The target is an RNA polymerase protein from Bacillales; the sequence shown may be only one domain of it.

Target sequence: MLVKRAQLGDKEAFVQLIKDMESSLYKVSKAILLSDSECLDAVQETILIAYTNLHQVREPKFFKTWITRILINECNKIRKVQTKVVKMDVYLEPSISEQREIFVDLQTAIDSLEPDLRTVITLYYYEDLSIKEIGTILNIAVGTVKSRLNRARAKLSSLIEGHKVEGRLLHE

Starting binder, a 64-residue minibinder: MFFSEKTYKELKKMLKKTKKEYKEAKKNGSSEEYQISLLDEIEALTVAIKVYEDYKNGNKDFRQ

Folding the sequences together gives this model.
Amino acid sequence: MLVKRAQLGDKEAFVQLIKDMESSLYKVSKAILLSDSECLDAVQETILIAYTNLHQVREPKFFKTWITRILINECNKIRKVQTKVVKMDVYLEPSISEQREIFVDLQTAIDSLEPDLRTVITLYYYEDLSIKEIGTILNIAVGTVKSRLNRARAKLSSLIEGHKVEGRLLHE
Amino acid sequence: MFFSEKTYKELKKMLKKTKKEYKEAKKNGSSEEYQISLLDEIEALTVAIKVYEDYKNGNKDFRQ
Repeated sequence: MLVKRAQLGDKEAFVQLIKDMESSLYKVSKAILLSDSECLDAVQETILIAYTNLHQVREPKFFKTWITRILINECNKIRKVQTKVVKMDVYLEPSISEQREIFVDLQTAIDSLEPDLRTVITLYYYEDLSIKEIGTILNIAVGTVKSRLNRARAKLSSLIEGHKVEGRLLHE
Repeated sequence: MFFSEKTYKELKKMLKKTKKEYKEAKKNGSSEEYQISLLDEIEALTVAIKVYEDYKNGNKDFRQ
């Protein structure tokens, strides 16, 4: 088991654990931060914290939830520091129909969601986490996770539907 | 209301087409960057389809 080997000091096992999680960690950080450089910073700090604290993982099956929680804490620290400056950039909504000529890019639709909605969609659908796990990771009630998922589904469906009317499904 | 059977079928068609494109790109040795972009699109389309299916089913069975 890679987790147990890494806990015993096998550095190659730890590297493999990180390689297996790297894409997931980055995807989750993008849901919160959106900036590539800040996402890289959060992931790098998460790896350092995980290396130092891996002994805290009591069962290998909790490794993914455990490291994802660390990542989200690091993302929140970064977002909190940049609140005054980046908040102004984040609140500058795409207010133009010319943002991209093509709204068929599904990732663009997901990126346009509010951060809280984008985060739960990412954790539930991309990372395949349960609503209980998401509640633990985000430190919110399960009912809040459910309500955010419902709102995210409705909003994403609406964005996709509007996008296809302009881009593809108007062909006769 | 926000769910359209036409949109759902189009998403499934796009997924099938993108999977075919990825298979060809891999067979033809296309750039790693292009192959990764196709995998990202496949993932996004798969999520969109799951979202549509969950919405249509009234979201009755959240994974606990």

Every structure and every verdict on binding here is computed by a structure prediction model; no assay has measured any of it.

## K17R, I36R and A44V

The incumbent, meaning the best design so far, is the starting binder. A mutant changes K17 on the binder's helix 1, and I36 and A44 on helix 2. Do K17R, I36R and A44V compromise predicted binding relative to the incumbent?

Result: No, the prediction is an improvement, and this mutant becomes the incumbent. A44 rests against the target's L106; V44 reaches L106 and Q107. K17 has no steady contact, while R17 hydrogen-bonds to the target's Q99. Position 36 has no steady contact before or after. A larger nonpolar side chain at 44 plausibly helps, but the three substitutions came together and none can be credited alone.

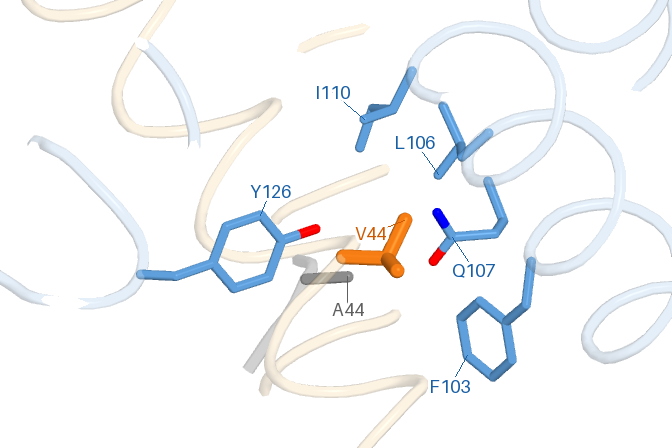
A44V with the target's F103, L106, Q107, I110 and Y126; the old side chain is gray, the new one orange and the target's residues blue. Throughout, dashed lines are the polar contacts of just the one model drawn; the discussion ignores those that don't recur across predictions.

## R17Y

This mutant replaces the R17 just acquired on helix 1 with an aromatic residue. Classify R17Y as affinity-enhancing, affinity-reducing or neutral toward the target.

Result: Neutral, by prediction, so the incumbent stays. R17 hydrogen-bonds to the target's Q99, and Y17 has no steady contact. Elsewhere the binder's Y55 gains contact with R153, while F2 loses A154 and the backbone of F3 loses its hydrogen bond to S157. Since this substitution stands alone, the inference is that the link to Q99 contributes little.

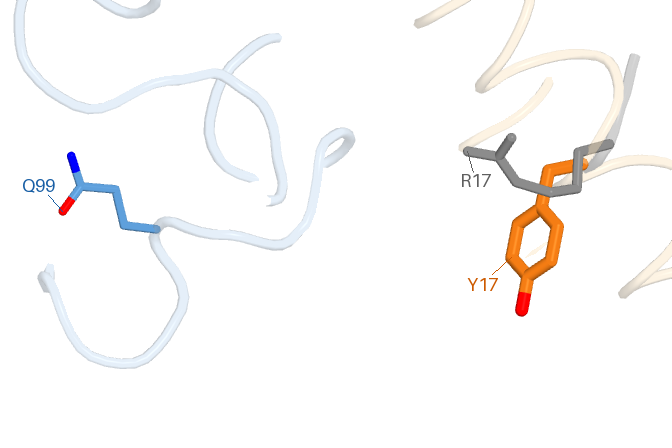
R17Y with the target's Q99.

## F2W, E10M and F62W

F2 lies in the loop before helix 1, E10 on helix 1, and F62 in the loop after helix 2. Taken together, are F2W, E10M and F62W a gain of affinity?

Result: No, the mutant is predicted to have reduced affinity, and the incumbent stays. F2 sits against the target's R153, A154 and S157, whereas W2 has no steady contact. E10 exchanges a contact with L169 for I102 and V165 as M10. W62 keeps all of F62's neighbors, I131, K146, L149 and R153, and adds N150. The larger ring at 62 therefore brings no visible loss of its own; the lost contacts at position 2 are a likelier cause, though the substitutions are not separated.

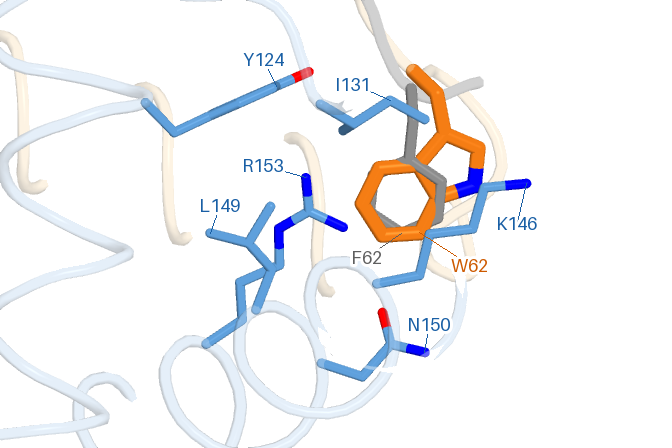
F62W with the target's Y124, I131, K146, L149, N150 and R153.

## F62Y and R63H

Both residues lie in the binder's C-terminal loop. Evaluate F62Y with R63H: better binder, worse binder or equivalent?

Result: A far worse binder, by prediction; the incumbent stays. The model can no longer place the mutant confidently, so its new contacts cannot be read. In the incumbent, F62 meets the target's I131, K146, L149 and R153. R63 forms a salt bridge with D128, its side chain hydrogen-bonds to the backbone of Y124 and L129, and its own backbone bonds to Y124 and I131. Histidine is smaller and less reliably charged, so a weakened link to D128 is a reasonable inference, with F62Y not yet ruled out.

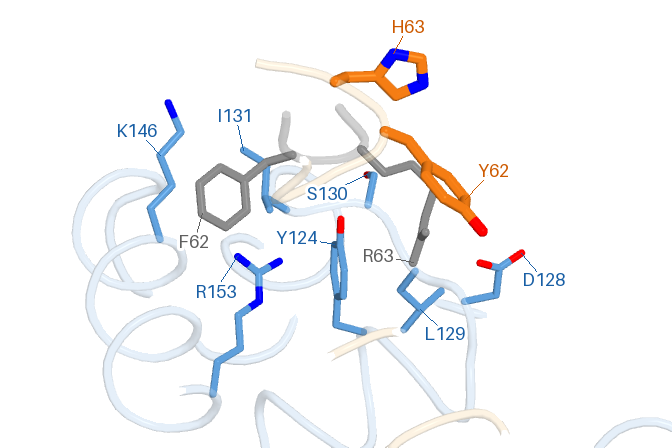
F62Y and R63H, laid onto the earlier design's pose, with the target's Y124, D128, L129, S130, I131, K146 and R153.

## F2M and Y22R

F2 is in the N-terminal loop and Y22 on helix 1. Is F2M with Y22R an upgrade over the incumbent for binding?

Result: Yes, a predicted upgrade, and both substitutions are carried forward. The local contacts do not explain it: F2 leaves R153, A154 and S157, and M2 only grazes E161, while position 22 has no steady contact either way. Elsewhere, the binder's E21 gains a salt bridge with the target's R100, and E41 now rests against that arginine too. Against this, M14 and T18 lose Q99. The cause stays open.

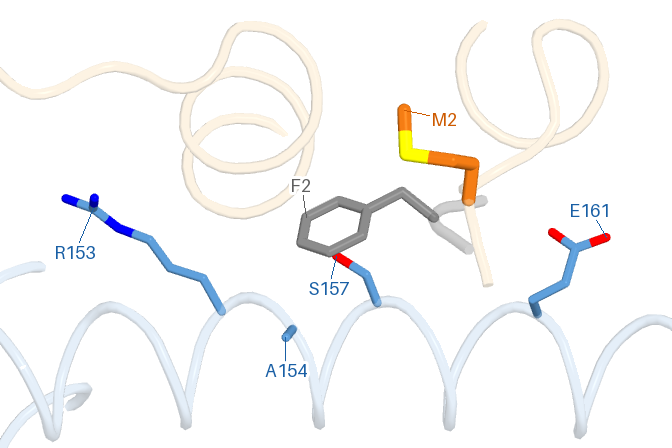
F2M with the target's R153, A154, S157 and E161.

## M14W and V51I

M14 is on helix 1 and V51 on helix 2. Are M14W and V51I likely to make the binder stickier toward the target?

Result: No, it is likely much less sticky, by prediction, and the incumbent stays. M14 touches the target's I102 and F103; W14 has no steady contact. I51 keeps V51's contacts with Y125 and R153 but loses L156. The binder's E21 and E41 also let go of R100. Tryptophan may simply be too bulky for position 14, though V51I could share the blame.

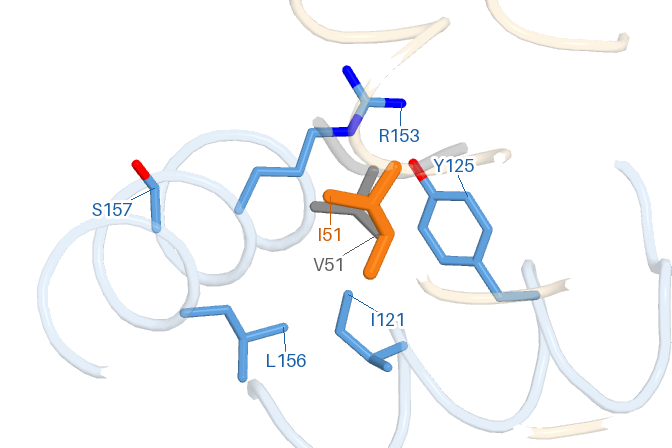
V51I with the target's I121, Y125, R153, L156 and S157.

## Y55F

Y55 sits near the end of helix 2, and this single substitution removes only its hydroxyl. Does Y55F compromise predicted binding relative to the incumbent?

Result: Yes, the prediction is worse, so the incumbent stays. Y55 lies against the target's R153, A154 and S157, but F55 keeps only A154. M14 and T18 regain contact with Q99, which does not make up for it. The lost contact with R153 is a plausible reason.

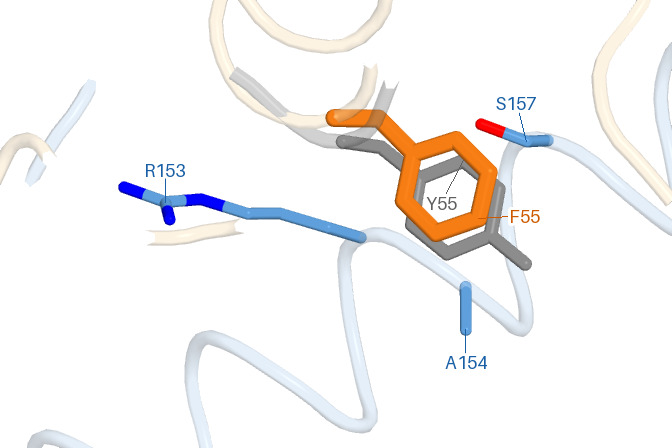
Y55F with the target's R153, A154 and S157.

## V44I

Position 44, on helix 2, now holds valine. Classify V44I as affinity-enhancing, affinity-reducing or neutral toward the target.

Result: Neutral, by prediction; the incumbent keeps V44. Valine rests against the target's L106, and isoleucine adds Q107 and I110. Both side chains are nonpolar, and the extra reach seems to buy nothing further.

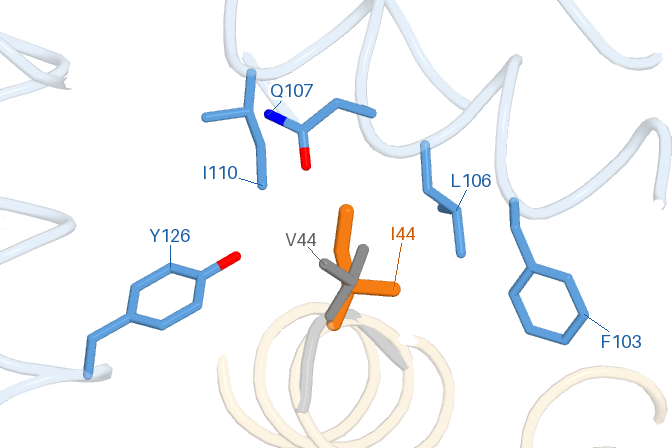
V44I with the target's F103, L106, Q107, I110 and Y126.

## S4V, L45A and A48K

S4 is in the N-terminal loop; L45 and A48 are on helix 2. Is this trio a gain of affinity?

Result: No, predicted affinity falls sharply, and the incumbent stays. The backbone of S4 hydrogen-bonds to the target's E161, while V4 only brushes K164. L45 sits against F103 and L106, but A45 has no steady contact. A48 grazes L106 and I160; K48 meets V104 and L106. The whole binder also shifts, and E21 loses R100. Alanine is probably too small to replace leucine at 45, though the trio cannot be untangled.

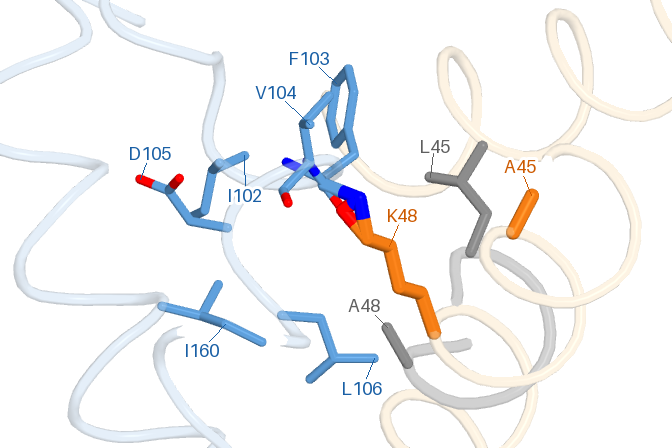
A48K and L45A with the target's I102, F103, V104, D105, L106 and I160.

## L11I and K50E

L11 is on helix 1, and K50, on helix 2, has its charge reversed. Evaluate L11I with K50E: better binder, worse binder or equivalent?

Result: Equivalent, by prediction; the incumbent stays. L11 grazes the target's L106, and I11 makes a fuller contact with it. K50 and E50 both rest against Y125. With those contacts retained, the charge at 50 appears to matter little.

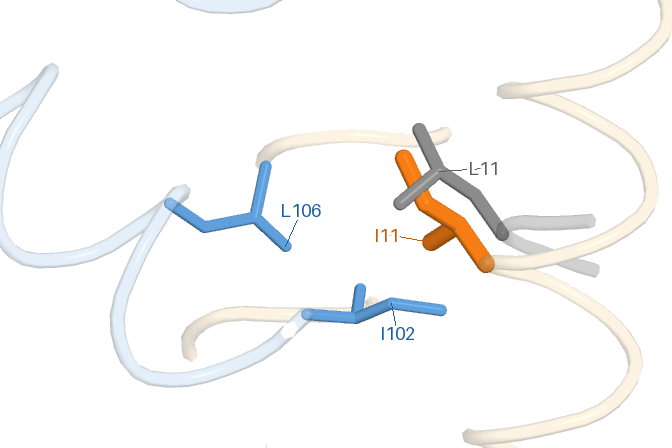
L11I with the target's I102 and L106.

## L45I, V47R and Q64M

L45 and V47 lie on helix 2, and Q64 is the binder's last residue. Is this mutant an upgrade over the incumbent for binding?

Result: No, it is a large predicted downgrade, and the incumbent stays. The model loses confidence in where the mutant sits. In the incumbent, L45 meets the target's F103 and L106, V47 meets Y125 and Y126, and Q64 touches I131 while its backbone hydrogen-bonds to S130. V47R, which puts a long charged side chain where a small nonpolar one contacts two tyrosines, is the likeliest culprit, but this is not isolated.

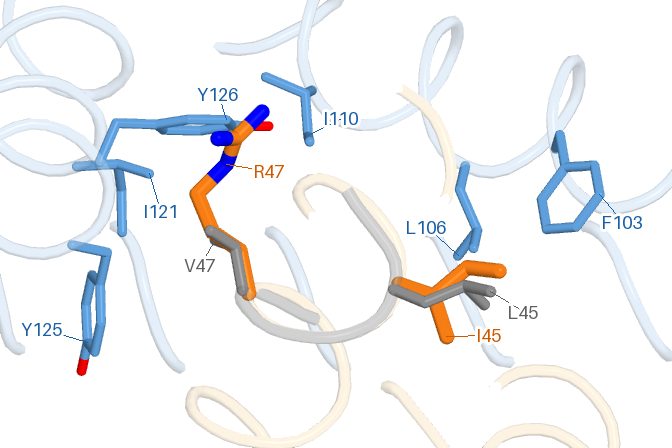
V47R and L45I, laid onto the earlier design's pose, with the target's F103, L106, I110, I121, Y125 and Y126.

## L38F and F62Y

L38 is on helix 2, and F62Y returns with a different partner. Are L38F and F62Y likely to make the binder stickier toward the target?

Result: No, stickiness is predicted to be unchanged, and the incumbent stays. Both L38 and F38 only skim the target's R100. Y62 keeps I131, K146 and L149, gives up R153 and gains a hydrogen bond to N150. Tyrosine is still aromatic, which may be why it serves here. This also shifts suspicion for the earlier F62Y and R63H failure toward R63H.

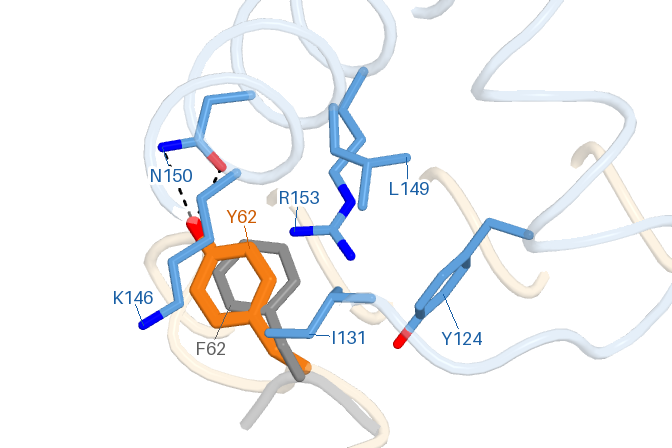
F62Y with the target's Y124, I131, K146, L149, N150 and R153.

## Y55L

Position 55 is tested alone again, this time exchanging the aromatic ring for a smaller nonpolar side chain. Does Y55L compromise predicted binding relative to the incumbent?

Result: No, the prediction improves, and L55 joins the incumbent. Y55 touches the target's R153, A154 and S157; L55 keeps only R153. Nearby, the binder's Y52 gains S157 and T7 gains E161, while F3 loses S157 and I160. The credit belongs to this substitution, and the smaller side chain may suit the site better, even with fewer contacts of its own.

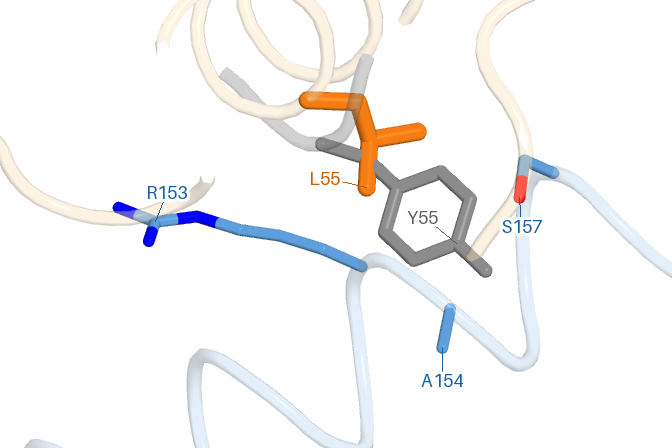
Y55L with the target's R153, A154 and S157.

## E41V, D54V and R63L

Three charged residues become nonpolar: E41 and D54 on helix 2, and R63 in the C-terminal loop. Classify this mutant as affinity-enhancing, affinity-reducing or neutral toward the target.

Result: Strongly affinity-reducing, by prediction; the incumbent stays, and the mutant has no reliable placement. In the incumbent, E41 forms a salt bridge with the target's R100, D54 with R153 and R63 with D128. D54 also hydrogen-bonds to Y125. Valine and leucine cannot form salt bridges, so losing three at once is a natural explanation, without showing which matters most.

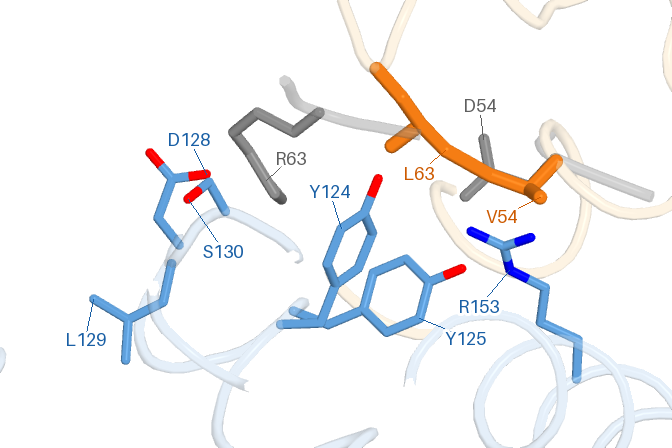
R63L and D54V, laid onto the earlier design's pose, with the target's Y124, Y125, D128, L129, S130 and R153.

## M14Q and Y34R

M14 is on helix 1 and Y34 near the start of helix 2. Is M14Q with Y34R a gain of affinity?

Result: Yes, predicted affinity improves, and both substitutions enter the incumbent. Q14 keeps M14's contact with the target's I102. Y34 grazes R100, and R34 has no steady contact. T18 loses its hydrogen bond to Q99. Nothing in these contacts accounts for the gain, and the pair is not separated.

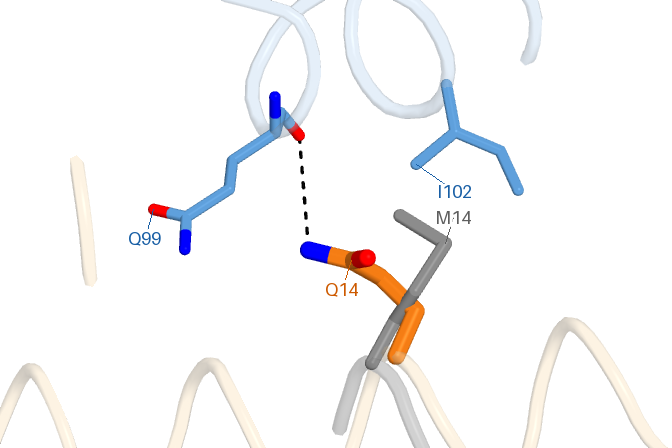
M14Q with the target's Q99 and I102.

## E41T

E41, on helix 2, is now changed alone. Evaluate E41T: better binder, worse binder or equivalent?

Result: Equivalent, by prediction, and the incumbent keeps E41. Glutamate contacts the target's R100 and F103 and forms a salt bridge with R100. Threonine gives up R100 but keeps F103 and adds Q99. The binder's T7 and E10 also lose K164. The salt bridge from 41 thus looks dispensable by itself, perhaps because the contact with F103 survives.

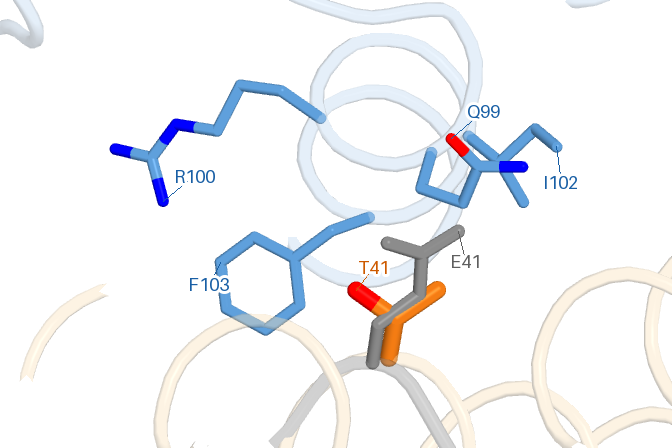
E41T with the target's Q99, R100, I102 and F103.

## Q14S and E21V

Both positions are on helix 1. Is Q14S with E21V an upgrade over the incumbent for binding?

Result: No, it is a predicted sideways move, and the incumbent stays. Q14 touches the target's I102, while S14 only skims L170. E21 forms a salt bridge with R100, which V21 cannot do. Neither contact seems essential, at least when both are removed together.

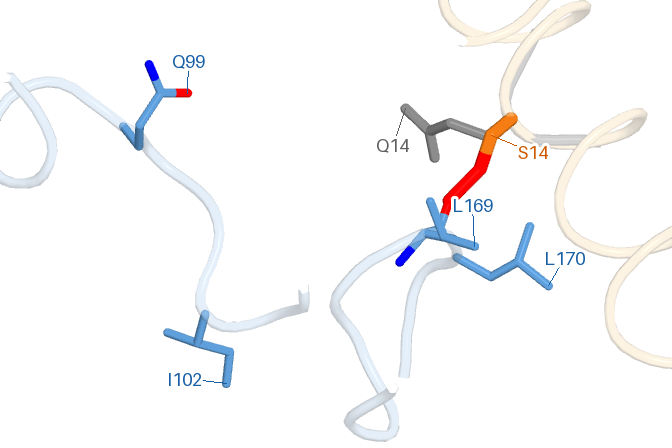
Q14S with the target's Q99, I102, L169 and L170.

## E21R, V44I and L55F

E21 is on helix 1; V44 and L55 are on helix 2. Is this mutant likely to be stickier toward the target?

Result: No, it is likely far less sticky, by prediction, and the incumbent stays. R21 loses E21's salt bridge with the target's R100. I44 keeps F103 and L106 and adds Q107 and I110. F55 keeps R153 and adds A154 and S157, so contacts at 44 and 55 actually grow. Like charges repel, making R21 near R100 a reasonable suspect; F55 is another, since phenylalanine fared worse than tyrosine there.

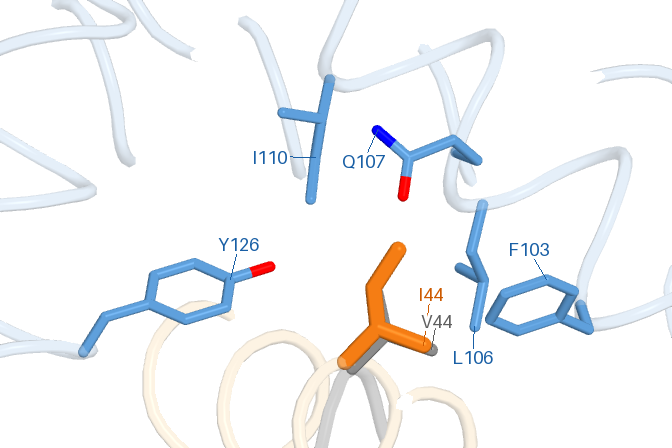
V44I with the target's F103, L106, Q107, I110 and Y126.

## T7Q and D40E

T7 is on helix 1 and D40 on helix 2. Do T7Q and D40E compromise predicted binding relative to the incumbent?

Result: Yes, severely, by prediction; the incumbent stays. T7 hydrogen-bonds to the target's E161 and K164, whereas the longer Q7 rests against E166 instead. D40 and E40 both just graze F103. The binder's E10 loses its salt bridge with K164, and Y52 loses S157 and its hydrogen bond to E161. Trading threonine for a longer side chain is the likelier cause, though D40E is not excluded.

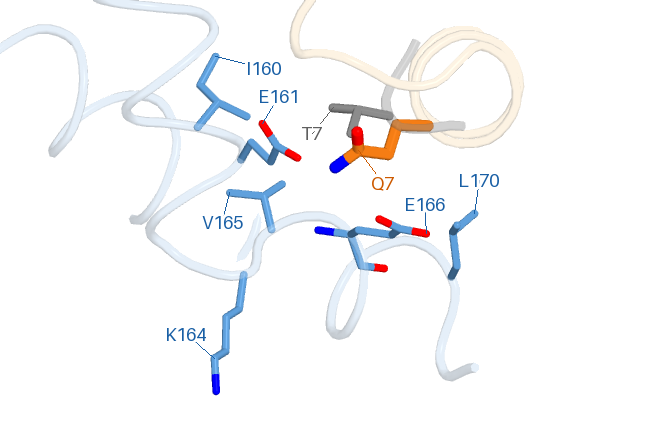
T7Q with the target's I160, E161, K164, V165, E166 and L170.

## What this target wants from a binder

The overall best is the mutant that added M14Q and Y34R, and it is predicted to bind far better than the starting design.

Final binder: MMFSEKTYKELKKQLKRTKKERKEAKKNGSSEERQRSLLDEIEVLTVAIKVYEDLKNGNKDFRQ

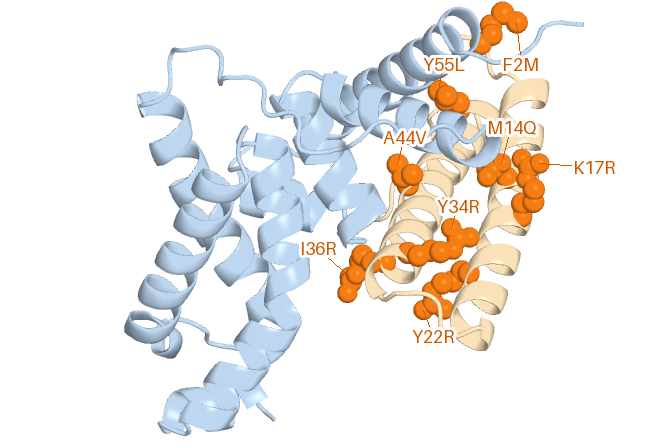
The whole final complex, with the target pale blue, the binder pale orange and the side chains that differ from the start shown as orange spheres.

The predictions favor a nonpolar stripe on the binder's helix 2. Positions 44, 45, 47 and 51 face the target's F103, L106, Y125, Y126 and L156. V44 and I44 score alike; L45 and V47 are best left alone, since mutants changing them fare far worse, though always in combination. At 55, leucine is favored over tyrosine, and tyrosine over phenylalanine, so more contact is not always better.

In the C-terminal loop, position 62 wants an aromatic side chain, with phenylalanine or tyrosine acceptable. R63 should stay: both mutants that replace it collapse, although neither isolates it. D54 pairs with the target's R153 and is also worth keeping, with the same caution.

On helix 1, T7 appears to need its short polar side chain. Position 14 accepts glutamine or serine, but tryptophan is a risk. Acidic residues at 21 and 41 suit the target's R100, yet each can apparently be replaced by a neutral residue; a positive charge at 21 is best avoided. Positions 17 and 50 tolerate varied chemistry.